# Side-chain swaps in a minibinder against a bacterial nucleotidyl transferase domain protein

The target is a bacterial polymerase nucleotidyl transferase domain-containing protein.

Target sequence: MTTSHDIRTLIQIIVNKLVAEYAPKQVILFGSYAYGAPGPDSDIDLLIIKETPERFIDRWMAVKRILTGTHPSVPLEAIVLTPDEIEKRLAVGDQFIKEIFNKGEVLYAA

Starting binder: EDVSGYSPAQKAAYQKRVRKVYRKKLRKFRKAAQKKLNRMLARAAKLGNSADGNKLEDEIEEHMIGVMRGKTELRKKKMRLINQ

Predicted complex (target, then binder):
């Protein structure tokens, strides 16, 4: 259940559920499982891009509800940003967001 | 700590120590971040859908993104030590 192969299967299950139930524009994997060396304390880290009028906290809660029960033994962190929010952060030189786009693994693009 | 010249066993022991230290750092970071988020959420619930509530929503967003950034930076520092 916790092998490297199991994590990739789990990530695919998570992406499939997000696509089906949230309809994001993109899902990008970053952090340890994308370009780090994952270990027993690693999170699945996702950047979800969606054009939505929802407030940030409501997007976060919606994703948590959708993914409830999918990753019982693996921590998962996700944030949802709109294309406009991404553009604004890149315009001010946000190095964290820039790195996600430069090194992240695009798991889904609509 | 300079690990040049370490045997494979010495490198493994060093890496285990580094992973333990950073697991503790990450746990402390997550705990503090969650405590701050809980305070912000409690304030947001009191303010409701107001101009002050909307401003607090922006602060929550910045906090959550900052938490993910901080975790990433901690993991990078750990990996630099492990991979030397």
């Amino acid at each position: 259940m916790t092998t490297s192969h199991d994590i990739r299967t789990l990530i695919q299950i998570i992406v499939n559920k997000l696509v089906a139930e949230y309809a994001p524009k993109q899902v990008i994997l970053f952090g340890s499982y994308a370009y780090g060396a994952p270990g027993p304390d690693s999170d699945i880290d996702l950047l979800i891009i969606k054009e939505t009028p929802e407030r940030f906290i409501d997007r976060w809660m919606a994703v948590k509800r959708i993914l409830t029960g999918t990753h019982p033994s693996v921590p998962l962190e996700a944030i949802v940003l709109t294309p406009d929010e991404i553009e604004k952060r890149l315009a001010v030189g946000d190095q964290f967001i820039k790195e996600i786009f430069n090194k992240g693994e695009v798991l889904y693009a609509a | 700590e300079d690990v040049s010249g370490y045997s494979p066993a010495q490198k493994a022991a060093y890496q285990k120590r580094v992973r333990k230290v950073y697991r503790k750092k990450l746990r402390k970071f997550r705990k503090a971040a969650q405590k701050k988020l809980n305070r912000m959420l409690a304030r947001a619930a009191k303010l409701g859908n107001s101009a002050d509530g909307n401003k607090l929503e922006d602060e929550i967003e910045e906090h959550m993104i900052g938490v993910m950034r901080g975790k990433t930076e901690l993991r990078k520092k750990k990996m630099r030590l492990i991979n030397q």

All structures and binding effects here are computed predictions, and nothing has been measured.

## Round 1: R30→K + E61→M

With R30→K + E61→M, predicted affinity is higher, and this variant becomes the parent, the design that further swaps build on. On binder helix 2, E61 pairs with target R89 but sits near target E85, a like charge. Methionine keeps the contact with target F56 and also rests against L81 and E85, plausibly relieving repulsion. On helix 1, K30 preserves the salt bridge to target D43. Neither swap can take sole credit.

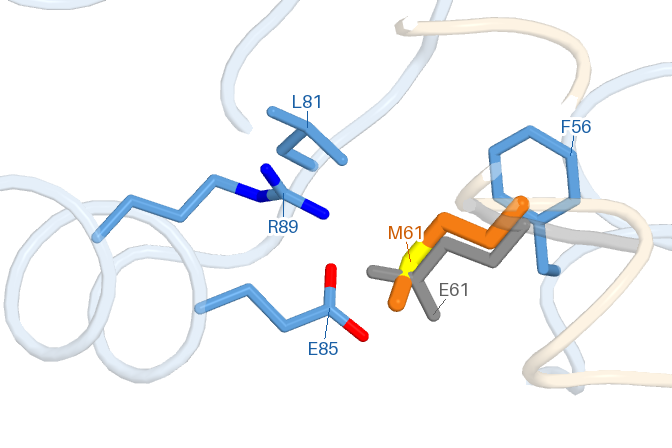
E61→M near target F56, L81, E85 and R89, with the old side chain gray, the new one orange and target residues blue. Dashes in these pictures mark polar contacts in a single prediction; the text goes by what most predictions agree on, which may be fewer bonds.

## Round 2: R75→D

R75→D makes the modelled interaction stronger and is carried forward. This helix 2 position gives up a salt bridge to target D45, but aspartate nestles against target S32 and G36, hydrogen bonding to S32 and the A37 backbone. A short hydrogen bond acceptor seems to suit this spot.

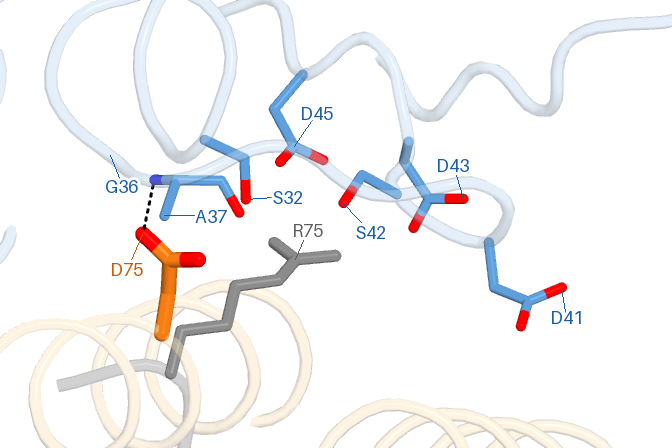
R75→D among target S32, G36, A37, D43 and D45.

## Round 3: K30→R + K76→Y

K30→R + K76→Y is expected to be a weaker binder, so the parent stays. Arginine still pairs with target D43 but loses lysine's hydrogen bond to the target D41 backbone. Tyrosine replaces a salt bridge to target E99 with a hydrogen bond and packing. Either loss could be responsible.

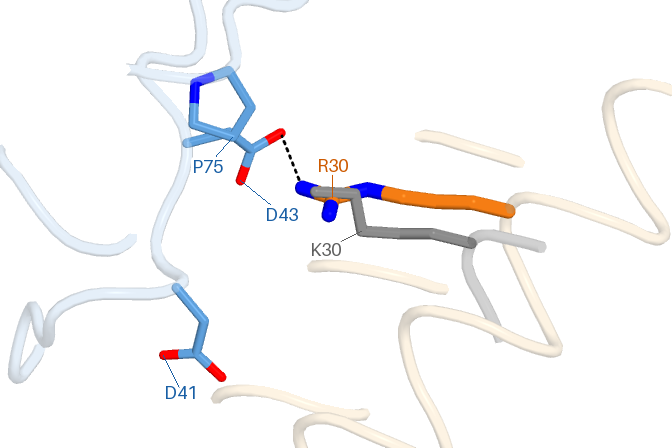
K30→R beside target D41, D43 and P75.

## Round 4: M61→Y

Predicted affinity is lower with M61→Y. In the parent, methionine leans on target F56, while tyrosine also reaches target L81 and hydrogen bonds to R89. These added contacts don't explain the decline.

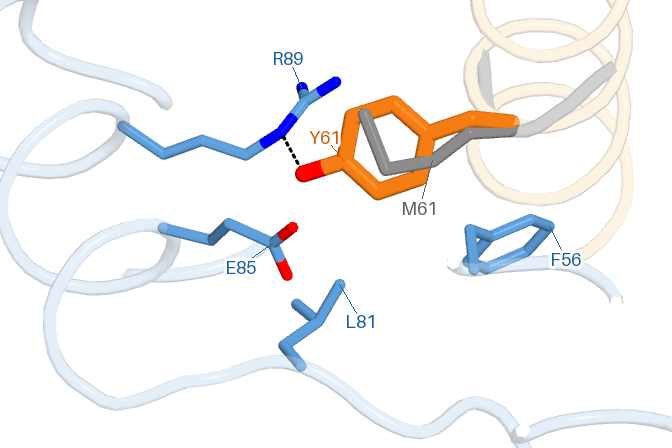
M61→Y with target F56, L81, E85 and R89.

## Round 5: K71→Y + D75→Y

The modelled interaction gets weaker with K71→Y + D75→Y. Binder K71 forms salt bridges to target D43 and D45, whereas tyrosine only lies against target E77. Binder Y75 keeps the bond to the target A37 backbone but loses the one to S32. Aromatic bulk looks like a poor trade for these polar contacts, though the two effects can't be separated.

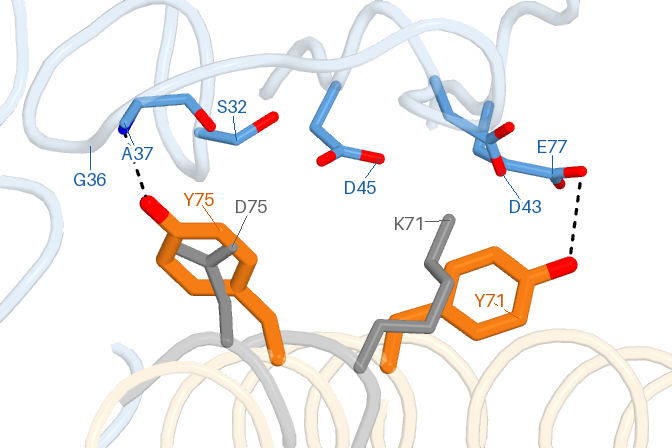
K71→Y + D75→Y near target S32, A37, D43, D45 and E77.

## Round 6: N49→H + K71→R

N49→H + K71→R leaves predicted affinity about the same, and neither is kept. In the binder's loop, histidine turns a glancing contact with target R55 into packing and a hydrogen bond. Arginine retains lysine's bridges to target D43 and D45, suggesting that either positive side chain can serve.

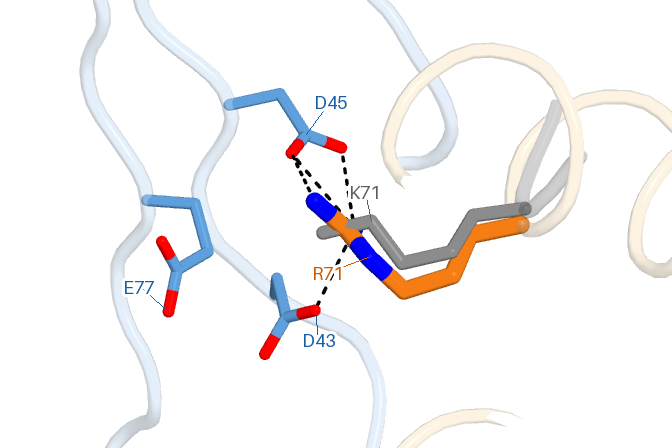
K71→R facing target D43, D45 and E77.

## Round 7: L26→Y + E62→Q

L26→Y + E62→Q lowers predicted affinity. Binder L26 rests on target D41, while tyrosine only grazes that loop. Glutamine reduces the salt bridge with target R89 to a hydrogen bond. This round alone can't apportion the cost.

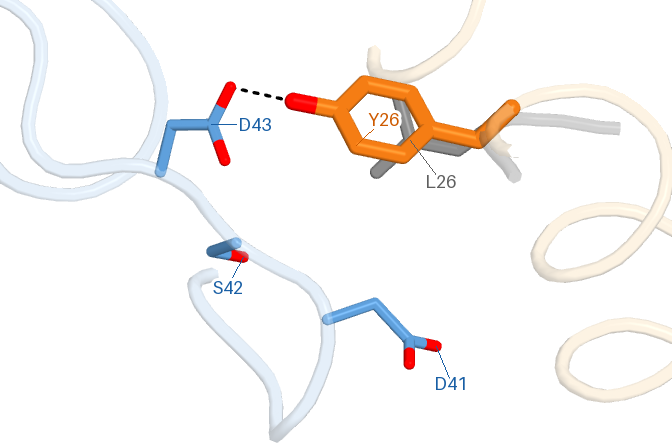
L26→Y beside target D41, S42 and D43.

## Round 8: E62→S

E62→S is expected to bind about as well as the parent, which stays. Serine hydrogen bonds to target R89 in place of the salt bridge, so the negative charge appears dispensable. That makes L26→Y the likelier problem in round 7.

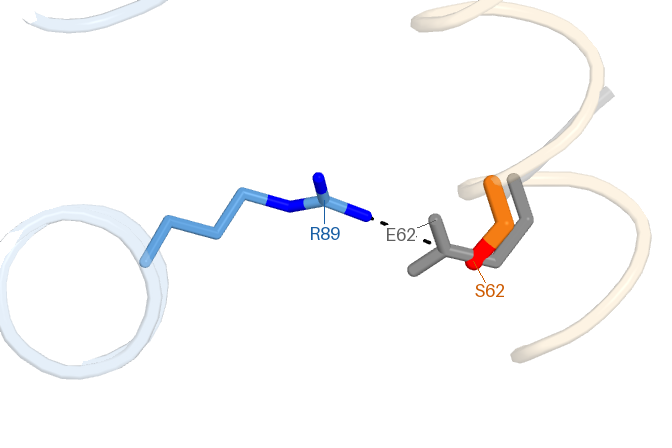
E62→S next to target R89.

## Round 9: R23→N + M61→Y

The modelled interaction holds steady with R23→N + M61→Y, and the pair isn't adopted. Asparagine still touches target P40 but loses the salt bridge to D41. Tyrosine again meets target F56, L81 and R89. The contacts don't make clear why the pair fares better than M61→Y alone.

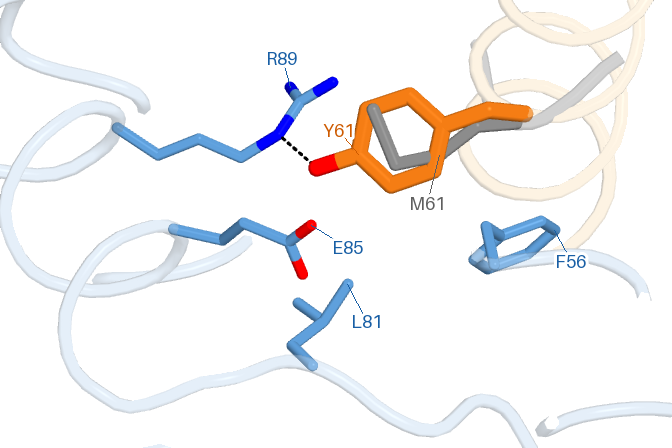
M61→Y in the double swap, with target F56, L81, E85 and R89.

## Round 10: M64→I

M64→I makes no real difference to predicted affinity, so methionine stays. Both side chains sit against target F56 and W60, an aromatic patch that seems to accept either hydrophobic shape.

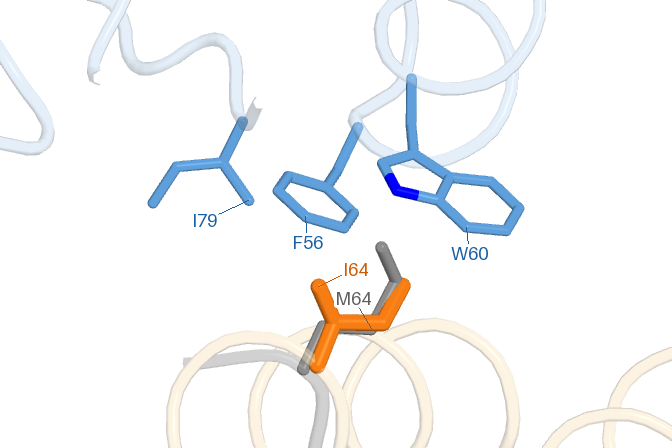
M64→I near target F56, W60 and I79.

## Round 11: R27→E + K71→L

A weaker binder is expected from R27→E + K71→L. Binder R27 pairs with target D41, but glutamate finds no lasting partner. Leucine touches target E77 and forfeits the bridges to D43 and D45. Both swaps remove positive charge opposite an acidic stretch, which probably explains the result.

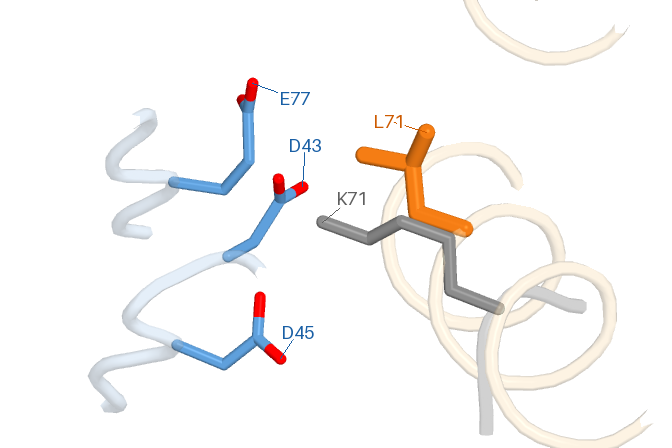
K71→L with target D43, D45 and E77.

## Round 12: L26→P + E62→R

Predicted affinity is far lower with L26→P + E62→R. Proline loses touch with target D41 and may distort helix 1, since it can't donate a backbone hydrogen bond. Arginine puts a positive charge beside target R89, where there was an attractive pair. Either or both could drive the large drop.

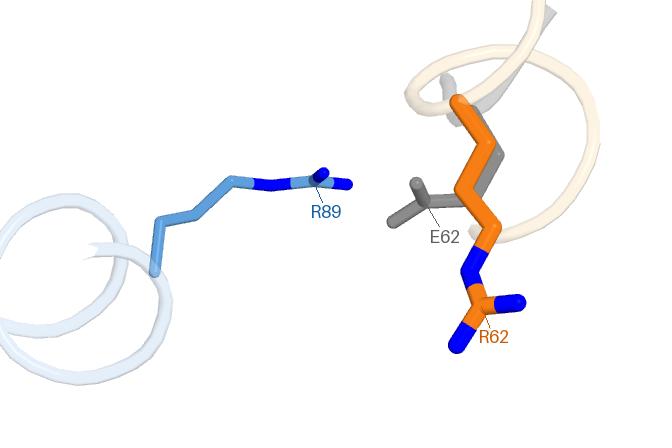
E62→R beside target R89.

## Round 13: K30→H

K30→H weakens the modelled interaction. Lysine bonds to the target D41 backbone and pairs with D43, while histidine merely brushes target D43 and E77. Binder R23, L26 and R27 also lose packing against target P40 and D41. Shorter and mostly uncharged, histidine probably can't anchor this loop.

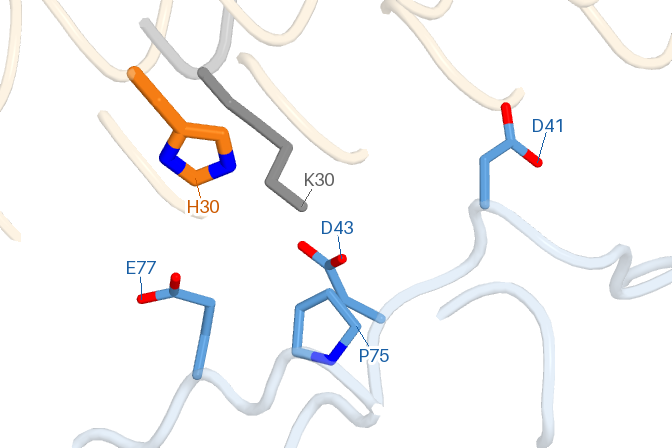
K30→H near target D41, D43, P75 and E77.

## Round 14: Y14→R

With Y14→R, predicted affinity is essentially unchanged, and the parent stays. Neither side chain at this helix 1 position makes a persistent target contact, which fits the result.

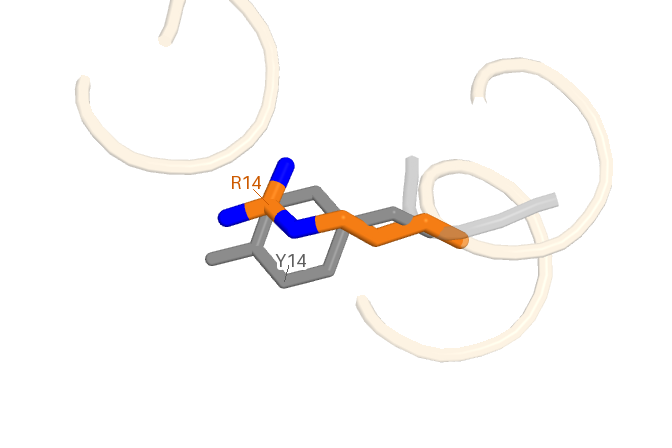
Y14→R, with no target residue close enough to draw.

## Round 15: E57→S

E57→S is expected to be a stronger binder and becomes the parent. Serine, on helix 2, gives up a salt bridge to target R55, stays against R55 and I57, and hydrogen bonds to the backbone of target F56 and I57. Binder G48, N49 and N54 also gain contacts with target R55. The smaller side chain may let the surfaces settle closer.

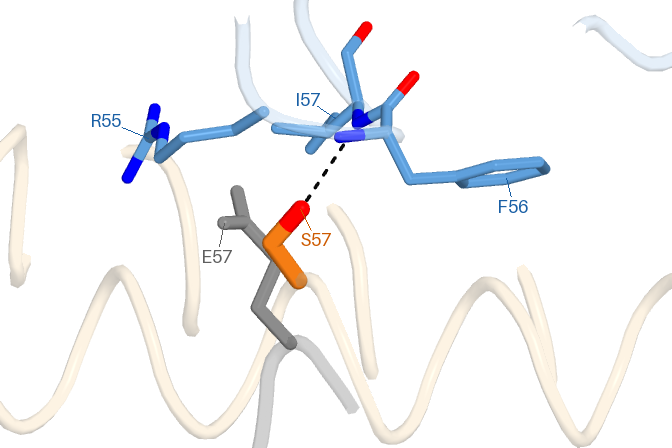
E57→S with target R55, F56 and I57.

## Round 16: M68→W

The modelled interaction gets weaker with M68→W. Methionine reaches from helix 2 to target F30, D45, E77, I79 and F96. Tryptophan exchanges the D45 and E77 contacts for target L46 and L47. Its large, rigid ring may fit this site less comfortably than a flexible chain.

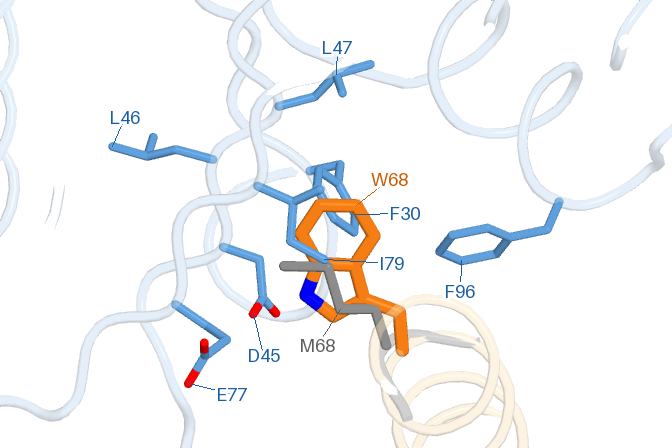
M68→W among target F30, L46, L47, I79 and F96.

## Round 17: E62→Q

On its own, E62→Q leaves predicted affinity level with the parent's and isn't kept. Like serine, glutamine hydrogen bonds to target R89 instead of forming a salt bridge. This again points to L26→Y in round 7, although the parent has since changed.

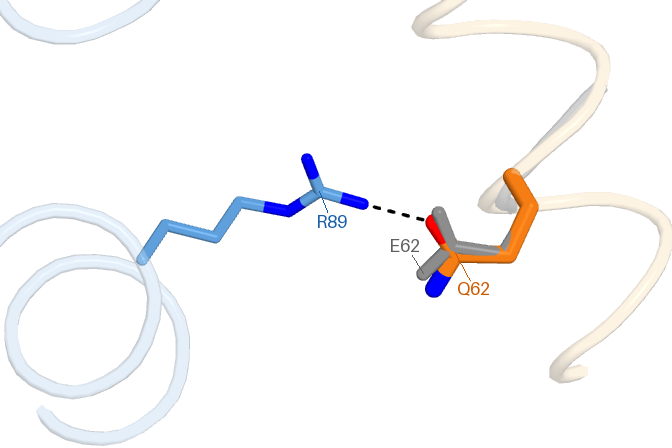
E62→Q next to target R89.

## Round 18: N49→D

N49→D has little effect on the modelled interaction, so asparagine stays. Aspartate turns the hydrogen bond with target R55 into a salt bridge but also lies near target D58. The attraction and repulsion may cancel.

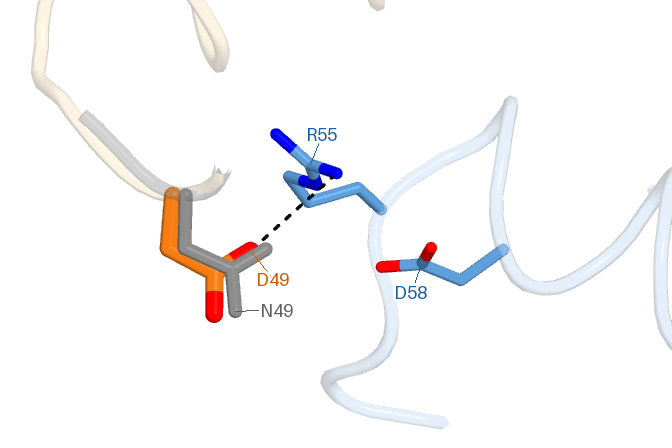
N49→D near target R55 and D58.

## Round 19: M61→G

Predicted affinity stays about the same with M61→G, which isn't adopted. Methionine contacts target F56 and L81, glycine scarcely reaches F56, and binder I65 loses its packing with target L81 and R89. Packing at position 61 therefore seems to contribute little. Round 1 may owe more to removing glutamate, or to R30→K.

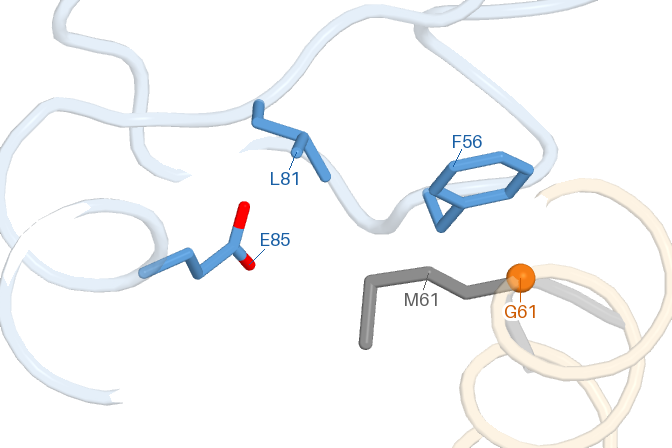
M61→G with target F56, L81 and E85.

## What this target wants from a binder

The best design is the round 15 parent, carrying R30→K + E57→S + E61→M + R75→D. Its predicted affinity is far higher than the starting binder's, and its interface is modelled with confidence.

Final binder: EDVSGYSPAQKAAYQKRVRKVYRKKLRKFKKAAQKKLNRMLARAAKLGNSADGNKLSDEIMEHMIGVMRGKTELDKKKMRLINQ

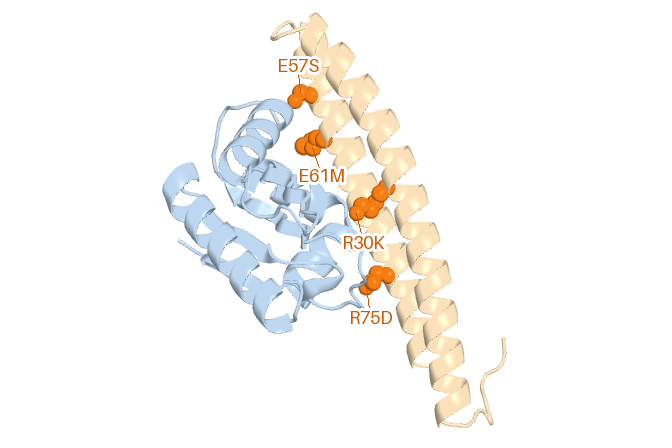
The whole final complex, with the target pale blue, the binder pale orange and side chains that differ from the start as orange spheres.

The predictions favor positive charge opposite target D41, D43 and D45, supplied by binder R23, R27, K30 and K71. The clearest case is lysine at 30, and arginine appears acceptable at 71. They also favor short polar side chains where target backbone is within reach: binder S57 and D75 each beat a longer residue that forms a salt bridge.

In the hydrophobic middle, binder L37, L41, I60, M64, I65 and M68 cover target F30, F56, I57, W60, I79, L81 and F96. The models prefer methionine to tryptophan at binder position 68 and accept isoleucine at 64. Positions 14 and 49 tolerate the swaps tried, 61 tolerates glycine, and 62 tolerates neutral hydrogen bonders.

The predictions argue against stripping positive charge from the face that meets the target's acidic stretch, and against adding large aromatics at the interface, which never raises predicted affinity here. Proline in helix 1 and a positive charge beside target R89 also look worth avoiding, though they are only tested together.